Side-chain replacements in a nanobody against a UspA domain

The target was a UspA domain-containing protein from unclassified Alphaproteobacteria.

Target sequence: MTGDVNFPLFMVCIDSQQHESAAISYACQHALASGGRIGLFQTMELDEFQNWATVEDKMKQELREAGEKELWHIAGHIKETYNLIPEFYIEEGMPLDALIRLSAQENLFEIIVSCEKSDLPDYMDVKKVRKLLAPIVFTPEKTI

Starting nanobody, numbered sequentially along the chain: EVQLVESGGGLVQAGGSLRLSCVASGIDISLHANAWYRQPPGNERDWVATILDNLKDYADSVKGRFTVSRDNAKNTLYLQMNSLEPEDTATYYCWDYSSEIWGQGTLVTVSS

Predicted starting complex, target first:
């Protein structure tokens, strides 16, 4: 029953498997309790190319495939632990810009960001956060 | 010991079909994401397809021609390859994301 696009989407912003444990656990437990869905969110590393519009299609495909490899690894662990199958969101551009777009287009219930993320400041630009159409949740260090 | 063993490769004419199998032992693949990769002669290993439960994804070059599937009772991953082209010539490998192991590969040769 989970996975229907009409159900609430809990979006986990992925950095590394180790740093997203608490964020993944939070999102999965809440998705299970509500009958919701899990999304794994990642941005492509545009800064390497200065301008996404000039990146060759082959290079874009290679970046997307690299991001998907990490997400498939995480998805396997989510399936094993929670019996949930996440949806993948590999987006271009800065994270909050992408999340603003996604919050307008999806039944996005919550955005979950670990406080341990190496790029945490990219998720804390107050001017952009105010434009989100879904709450953003910052999970503390894994203590469990 | 965890092992992945590919089979079903061979020589086929362009336009033909093959089904590859990857039998797993030492793990339960139904709990993992699994993938097919291929290595054309003299080239790097390229991603082909991934499956996790009912979720499947494919490289653009094989969409519509290849289908990945699993038989969980047999602990076996499959790749159905239709409308084969000479560019599909490669050694095909299966991969398990959780255990991070490769099979030994099975050679597919597509002749004109």
């Amino acid at each position: 029953m989970t996975g229907d696009v009409n159900f609430p989407l809990f979006m986990v912003c992925i950095d590394s498997q180790q740093h997203e444990s608490a964020a993944i656990s939070y999102a999965c437990q809440h998705a299970l309790a509500s009958g919701g869905r899990i999304g794994l969110f990642q941005t492509m590393e545009l800064d390497e190319f200065q301008n996404w519009a000039t990146v060759e299609d082959k290079m874009k495909q290679e970046l997307r495939e690299a991001g998907e490899k990490e997400l498939w690894h995480i998805a396997g662990h989510i399936k094993e632990t929670y019996n949930l199958i996440p949806e993948f969101y590999i987006e271009e551009g800065m994270p909050l810009d992408a999340l603003i777009r996604l919050s307008a287009q999806e039944n996005l219930f919550e955005i979950i960001v670990s406080c341990e993320k190496s790029d945490l400041p990219d998720y804390m630009d107050v001017k952009k956060v105010r434009k989100l159409l879904a709450p953003i949740v910052f999970t503390p260090e894994k203590t469990i | 010991e965890v092992q992945l063993v590919e089979s079903g490769g061979g020589l086929v004419q362009a336009g033909g079909s093959l089904r590859l199998s990857c039998v797993a032992s030492g793990i339960d693949i139904s709990l993992h994401a699994n993938a097919w990769y291929r290595q054309p002669p003299g080239n790097e290993r390229d991603w082909v397809a991934t499956i996790l439960d009912n979720l499947k994804d494919y490289a653009d070059s094989v969409k519509g021609r290849f289908t990945v599937s699993r038989d969980n009772a047999k602990n076996t991953l499959y790749l159905q390859m239709n409308s084969l082209e000479p560019e599909d010539t490669a050694t095909y490998y299966c991969w398990d994301y959780s255990s991070e192991i490769w099979g030994q590969g099975t050679l597919v040769t597509v002749s004109s």

All structures were computed, and every change in binding was a prediction, not a measurement.

The first mutant carried A33I in the nanobody's CDR1, where alanine rested against the target's W72. It was inferior by the score to the starting design, which remained the reference. No reliable binding pose emerged. A bulky, branched isoleucine may have been too large for the space beside the tryptophan.

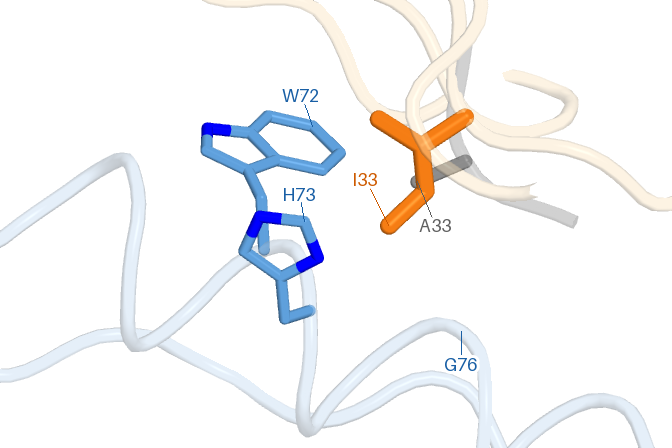
A33I near target W72, H73 and G76, with the old side chain in gray, the new one in orange and target residues in blue. Each close-up shows one of several predicted models, with close polar atoms joined by dashes; the discussion ignores those that don't recur across predictions.

L52A and D53S came together in CDR2. L52 had touched target W72, A75 and K79, while D53 formed a salt bridge with K79 and lay against I85. The pair was predicted to diminish binding, and the mutant could not be placed with confidence. Losing either the hydrophobic bulk or the charge pairing could have been responsible.

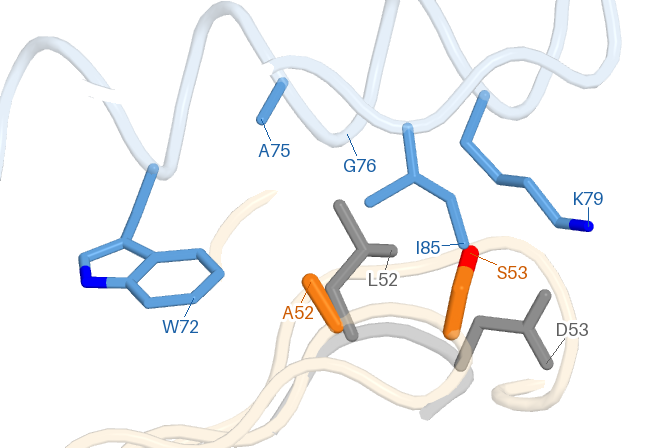
L52A and D53S laid onto the earlier design's pose, with target W72, A75, K79 and I85.

L55K replaced a CDR2 leucine that contacted target W72 and I85. This mutant was superior by the score and became the reference. Lysine kept both contacts and also reached target F88. Although charged at its tip, lysine has a long hydrocarbon stem, which probably let it cover more of this hydrophobic patch.

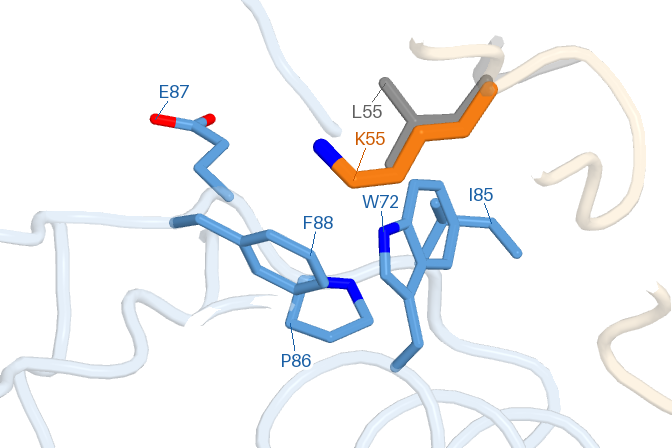
L55K beside target W72, I85 and F88.

The next mutant combined K55R with D57S. K55 lay across target W72, I85 and F88, and D57, also in CDR2, sat near the like-charged target E68. Predicted binding diminished, so the reference stood. Arginine preserved the packing and added a hydrogen bond to the backbone of target P86, while serine hydrogen-bonded to E68. Both changes looked favorable, and the contacts did not explain the loss.

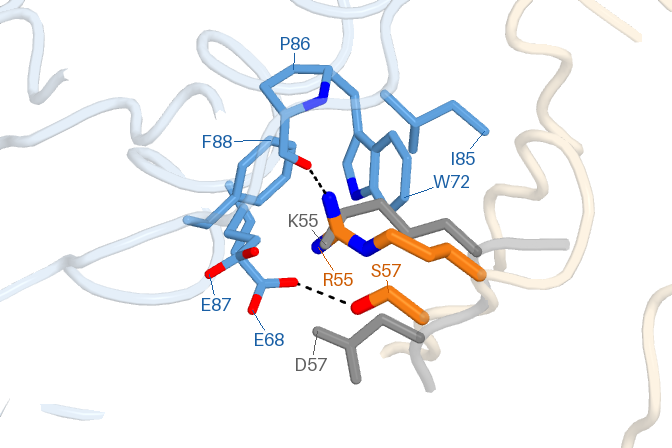
K55R and D57S with target E68, W72, I85, P86 and F88.

A33T was paired with Y97G. A33 touched target W72, and Y97 in CDR3 packed against target K69, W72 and H73, with a backbone hydrogen bond to H73. By the score, the mutant was inferior. Threonine stayed against W72 and hydrogen-bonded to its backbone, and the nanobody's D57 also met W72. Glycine, however, made no lasting contact, and the nanobody's E100 lost touch with H73. Removal of the aromatic ring was the likeliest cause, though it was not tested alone.

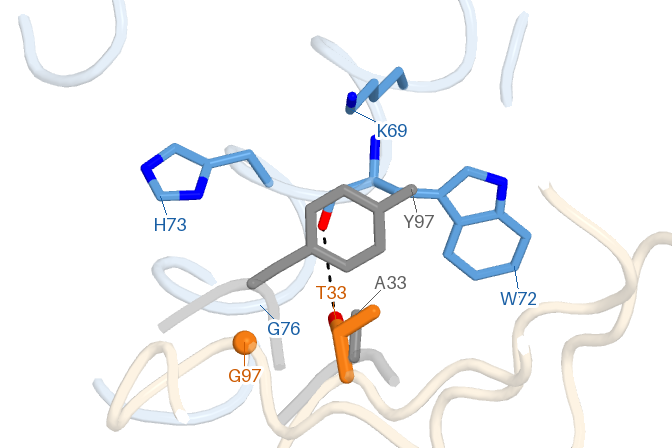
Y97G and A33T with target K69, W72, H73 and G76.

Y97F removed only the hydroxyl from the ring that lay against target K69, W72 and H73. The score was essentially unchanged, and tyrosine was retained. Phenylalanine reproduced the packing and the backbone hydrogen bond, suggesting that the hydroxyl contributed little.

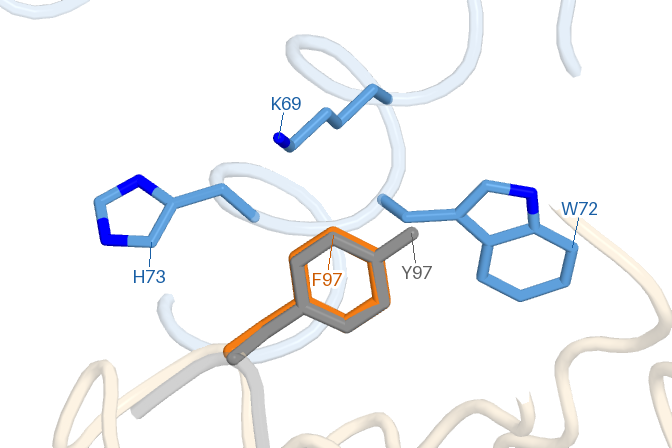
Y97F against target K69, W72 and H73.

K56L and E100L altered a CDR2 lysine with no persistent target contact and a CDR3 glutamate that touched target H73. Predicted binding stayed about level, and neither replacement was kept. Neither leucine engaged the target steadily, so the lost contact with H73 seemed to have been worth little.

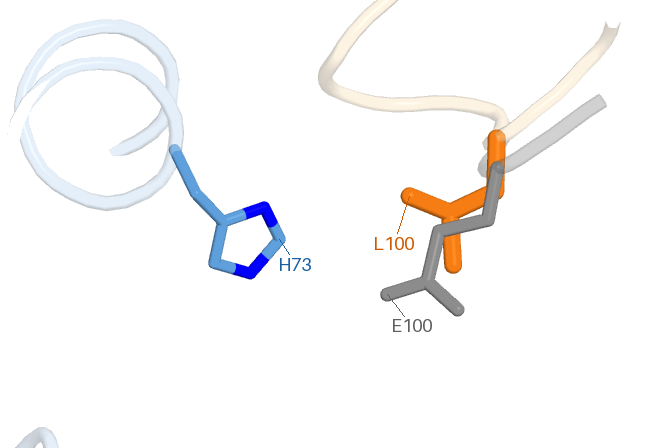
E100L near target H73.

I51Y changed a CDR2 isoleucine that only grazed target W72. The mutant was comparable to the reference by the score and was not adopted. Tyrosine found no stable partner on the target, suggesting that this position lay outside the main interface. A hydrogen bond appeared between the nanobody's H32 and target E80, without evident benefit.

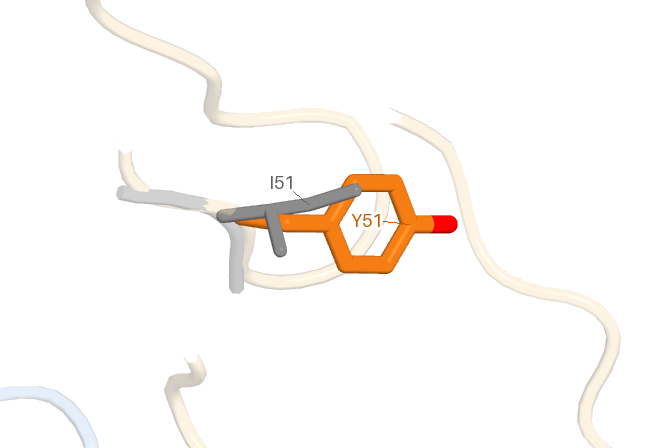
I51Y, with no target residue close enough to be drawn.

L52W put the largest side chain in place of the leucine lying against target W72, A75 and K79. It was predicted to diminish binding greatly. The modelling found no dependable pose, perhaps because the rigid double ring could not fit where leucine had.

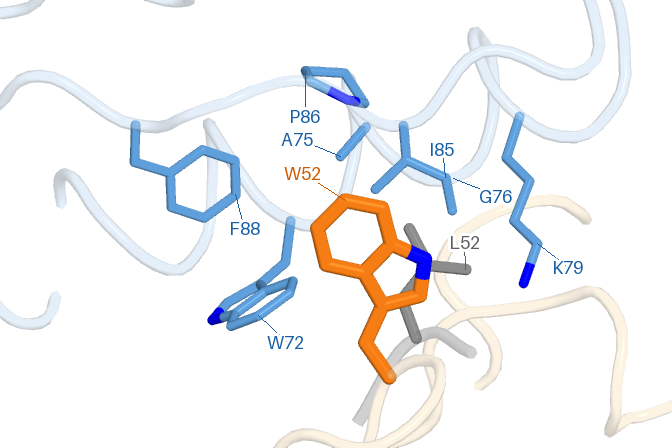
L52W among target W72, A75, K79 and I85.

L52R was combined with Y97M, changing both the leucine on target W72, A75 and K79 and the tyrosine on target K69, W72 and H73. This mutant was far inferior by the score, and its placement was uncertain. Arginine may have brought a positive charge too near K79, and methionine lacked a flat ring for packing, but their effects could not be separated.

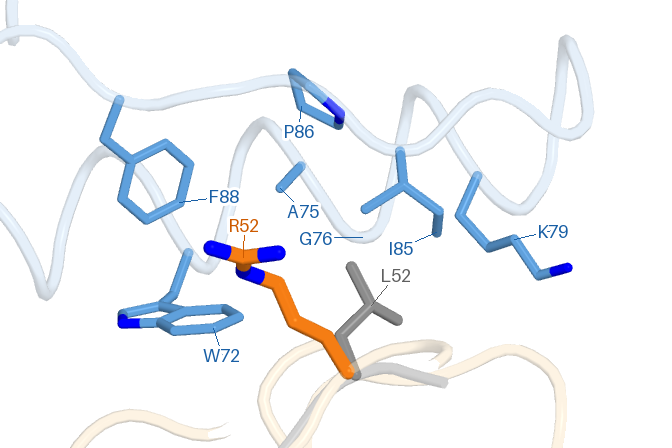
L52R laid onto the earlier design's pose, with target W72, A75, K79 and I85.

N54T replaced a CDR2 asparagine that had no regular contact with the target. The replacement was predicted to boost binding and joined K55 in a new reference. Threonine merely brushed target I85, while the nanobody's D53 gained packing against target K79 and its E100 lost contact with target H73. The direct contact hardly explained the gain; the branched side chain may instead have settled the loop into a better shape.

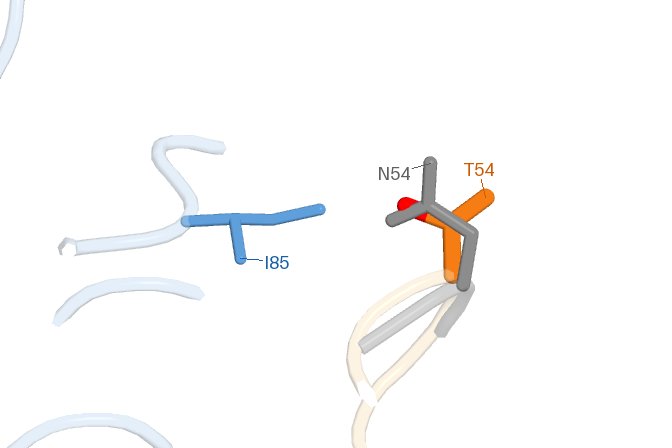
N54T near target I85.

L31N in CDR1 was made together with S98N in CDR3. L31 had only skimmed target G76, K79 and E80, and S98 had made marginal contact with E80. The double mutant proved superior by the score, and both asparagines were carried forward. N31 packed against K79 and hydrogen-bonded to it. N98 lay on G76 and hydrogen-bonded to its backbone and to E80, while the nanobody's E100 gained a hydrogen bond to target H73. Amides can both donate and accept hydrogen bonds, which probably suited this stretch of mixed charge, although neither replacement could take sole credit.

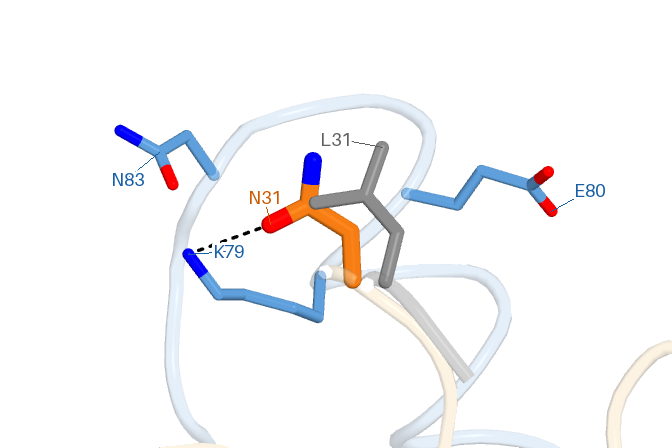
L31N beside target K79, E80 and N83.

N98D exchanged the amide that bonded to target E80 and the G76 backbone for an acid of nearly the same shape. The result was inferior to the reference by the score. Aspartate lost those bonds and placed a negative charge close to E80. The nanobody's N31 gained contact with E80, but its H32 and E100 lost their hydrogen bonds to E80 and H73, respectively. Charge repulsion and the missing hydrogen-bond donor were plausible causes.

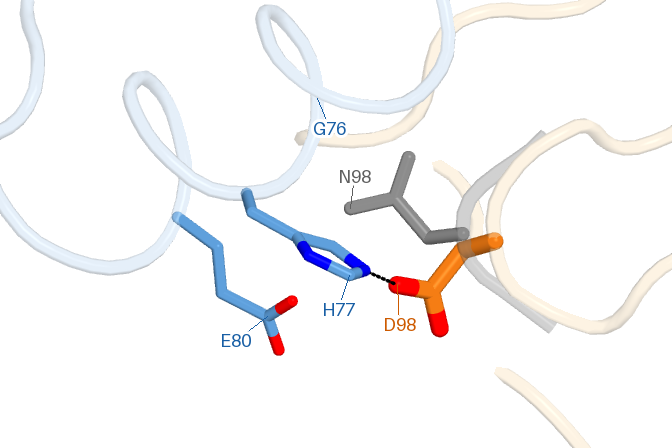
N98D with target G76, H77 and E80.

Y97W and N98Q enlarged two neighbors, the tyrosine on target K69, W72 and H73 and the asparagine bonded to target G76 and E80. Together they were predicted to diminish binding. Tryptophan kept the packing and made a backbone hydrogen bond to H73, which the current reference lacked. Glutamine still touched G76 but formed neither of asparagine's hydrogen bonds. Its extra carbon may have misplaced the amide, though a cost from tryptophan could not be excluded.

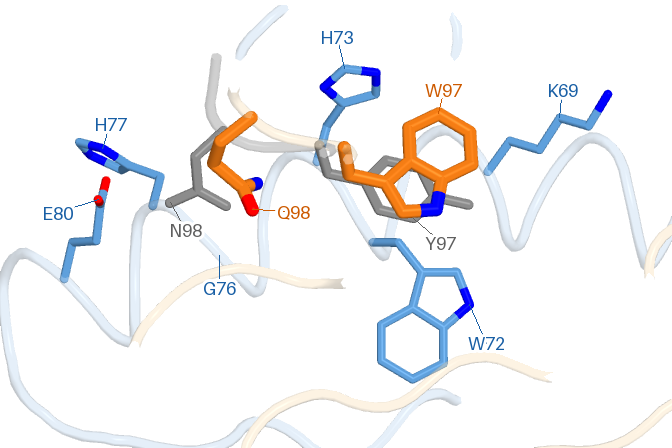
Y97W and N98Q with target K69, W72, H73, G76 and E80.

L52D introduced an acid where leucine contacted target W72, A75 and K79. Predicted binding diminished sharply, and no trustworthy pose was obtained. Despite the nearby lysine, the site apparently needed a nonpolar side chain, and burying a carboxylate there would have been costly.

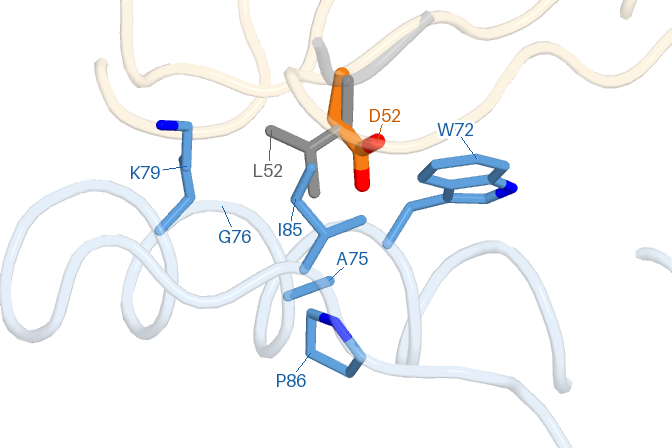
L52D laid onto the earlier design's pose, with target W72, A75, K79 and I85.

K55V and N98K changed the lysine spanning target W72, I85 and F88 and the asparagine bonded to target G76 and E80. The score placed this mutant as far inferior. Valine reached only I85, and K98 formed a salt bridge with E80 but left G76. The nanobody's Y97 regained its backbone hydrogen bond to target H73, while its H32 and E100 lost their hydrogen bonds. The salt bridge evidently did not compensate, but the loss could not be assigned to either replacement alone.

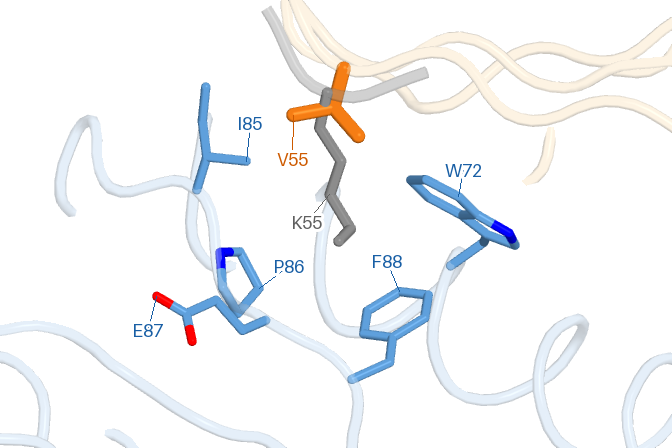
K55V with target W72, I85 and F88.

L52M offered a flexible, unbranched side chain in place of the leucine on target W72, A75 and K79. Predicted binding was much the same, and leucine stayed. Methionine preserved all of these contacts and extended to target I85, and the nanobody's Y97 made its backbone hydrogen bond to target H73. Similar size and hydrophobicity probably explained why it was tolerated.

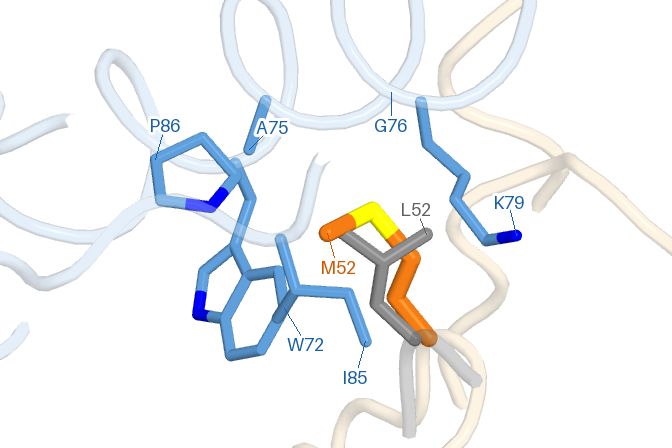
L52M among target W72, A75, K79 and I85.

L52W was then tested in the current reference, where leucine still lay against target W72, A75 and K79. It was far inferior by the score, again without a credible pose. The replacements accumulated elsewhere had apparently made no room for tryptophan.

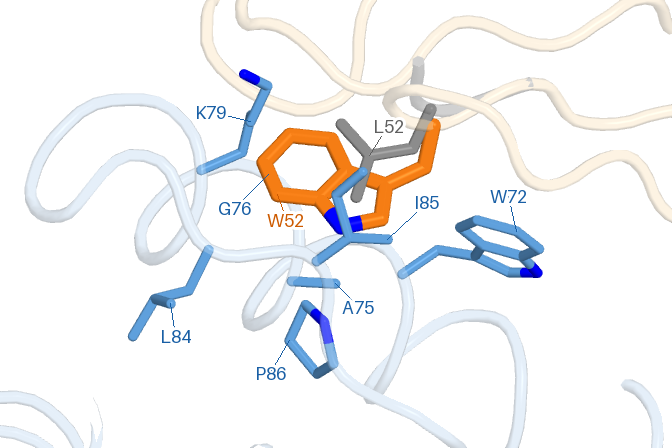
L52W laid onto the earlier design's pose, with target W72, A75, K79 and I85.

The best design carried L31N, N54T, L55K and S98N. It was far superior to the start by the score, and its interface was predicted with confidence.

Final sequence: EVQLVESGGGLVQAGGSLRLSCVASGIDISNHANAWYRQPPGNERDWVATILDTKKDYADSVKGRFTVSRDNAKNTLYLQMNSLEPEDTATYYCWDYNSEIWGQGTLVTVSS

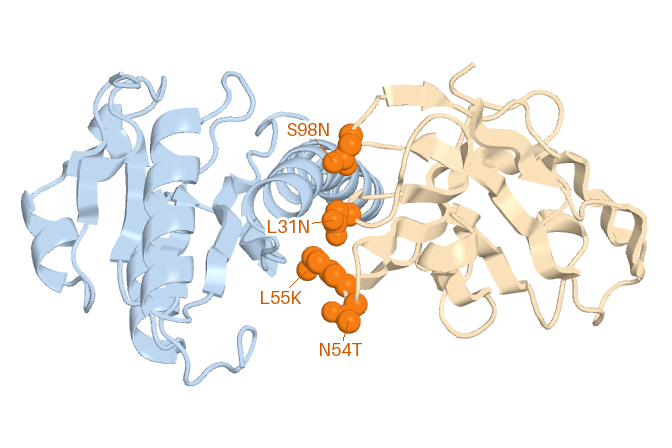
The whole final complex, with the target in pale blue, the nanobody in pale orange and the side chains that differ from the start as orange spheres.

Overall, the predictions favored a binder that surrounded the target's W72, using nanobody positions 50, 52, 55 and 97. Position 52 needed a medium-sized hydrophobic residue, leucine or methionine. Position 97 did equally well with tyrosine or phenylalanine against target K69, W72 and H73. Lysine suited position 55, where it reached target I85 and F88, and threonine was preferred to asparagine at 54. Around target G76, K79 and E80, the predictions favored short, neutral amides at nanobody positions 31 and 98, supported by H32 and D53.

The predictions argued against tryptophan or aspartate at nanobody position 52, isoleucine at 33 and aspartate at 98. Mutants that removed the ring at 97, shortened 55 or lengthened 98 also fared worse, although each carried a second replacement. An added hydrogen bond or salt bridge was not in itself enough to boost predicted binding.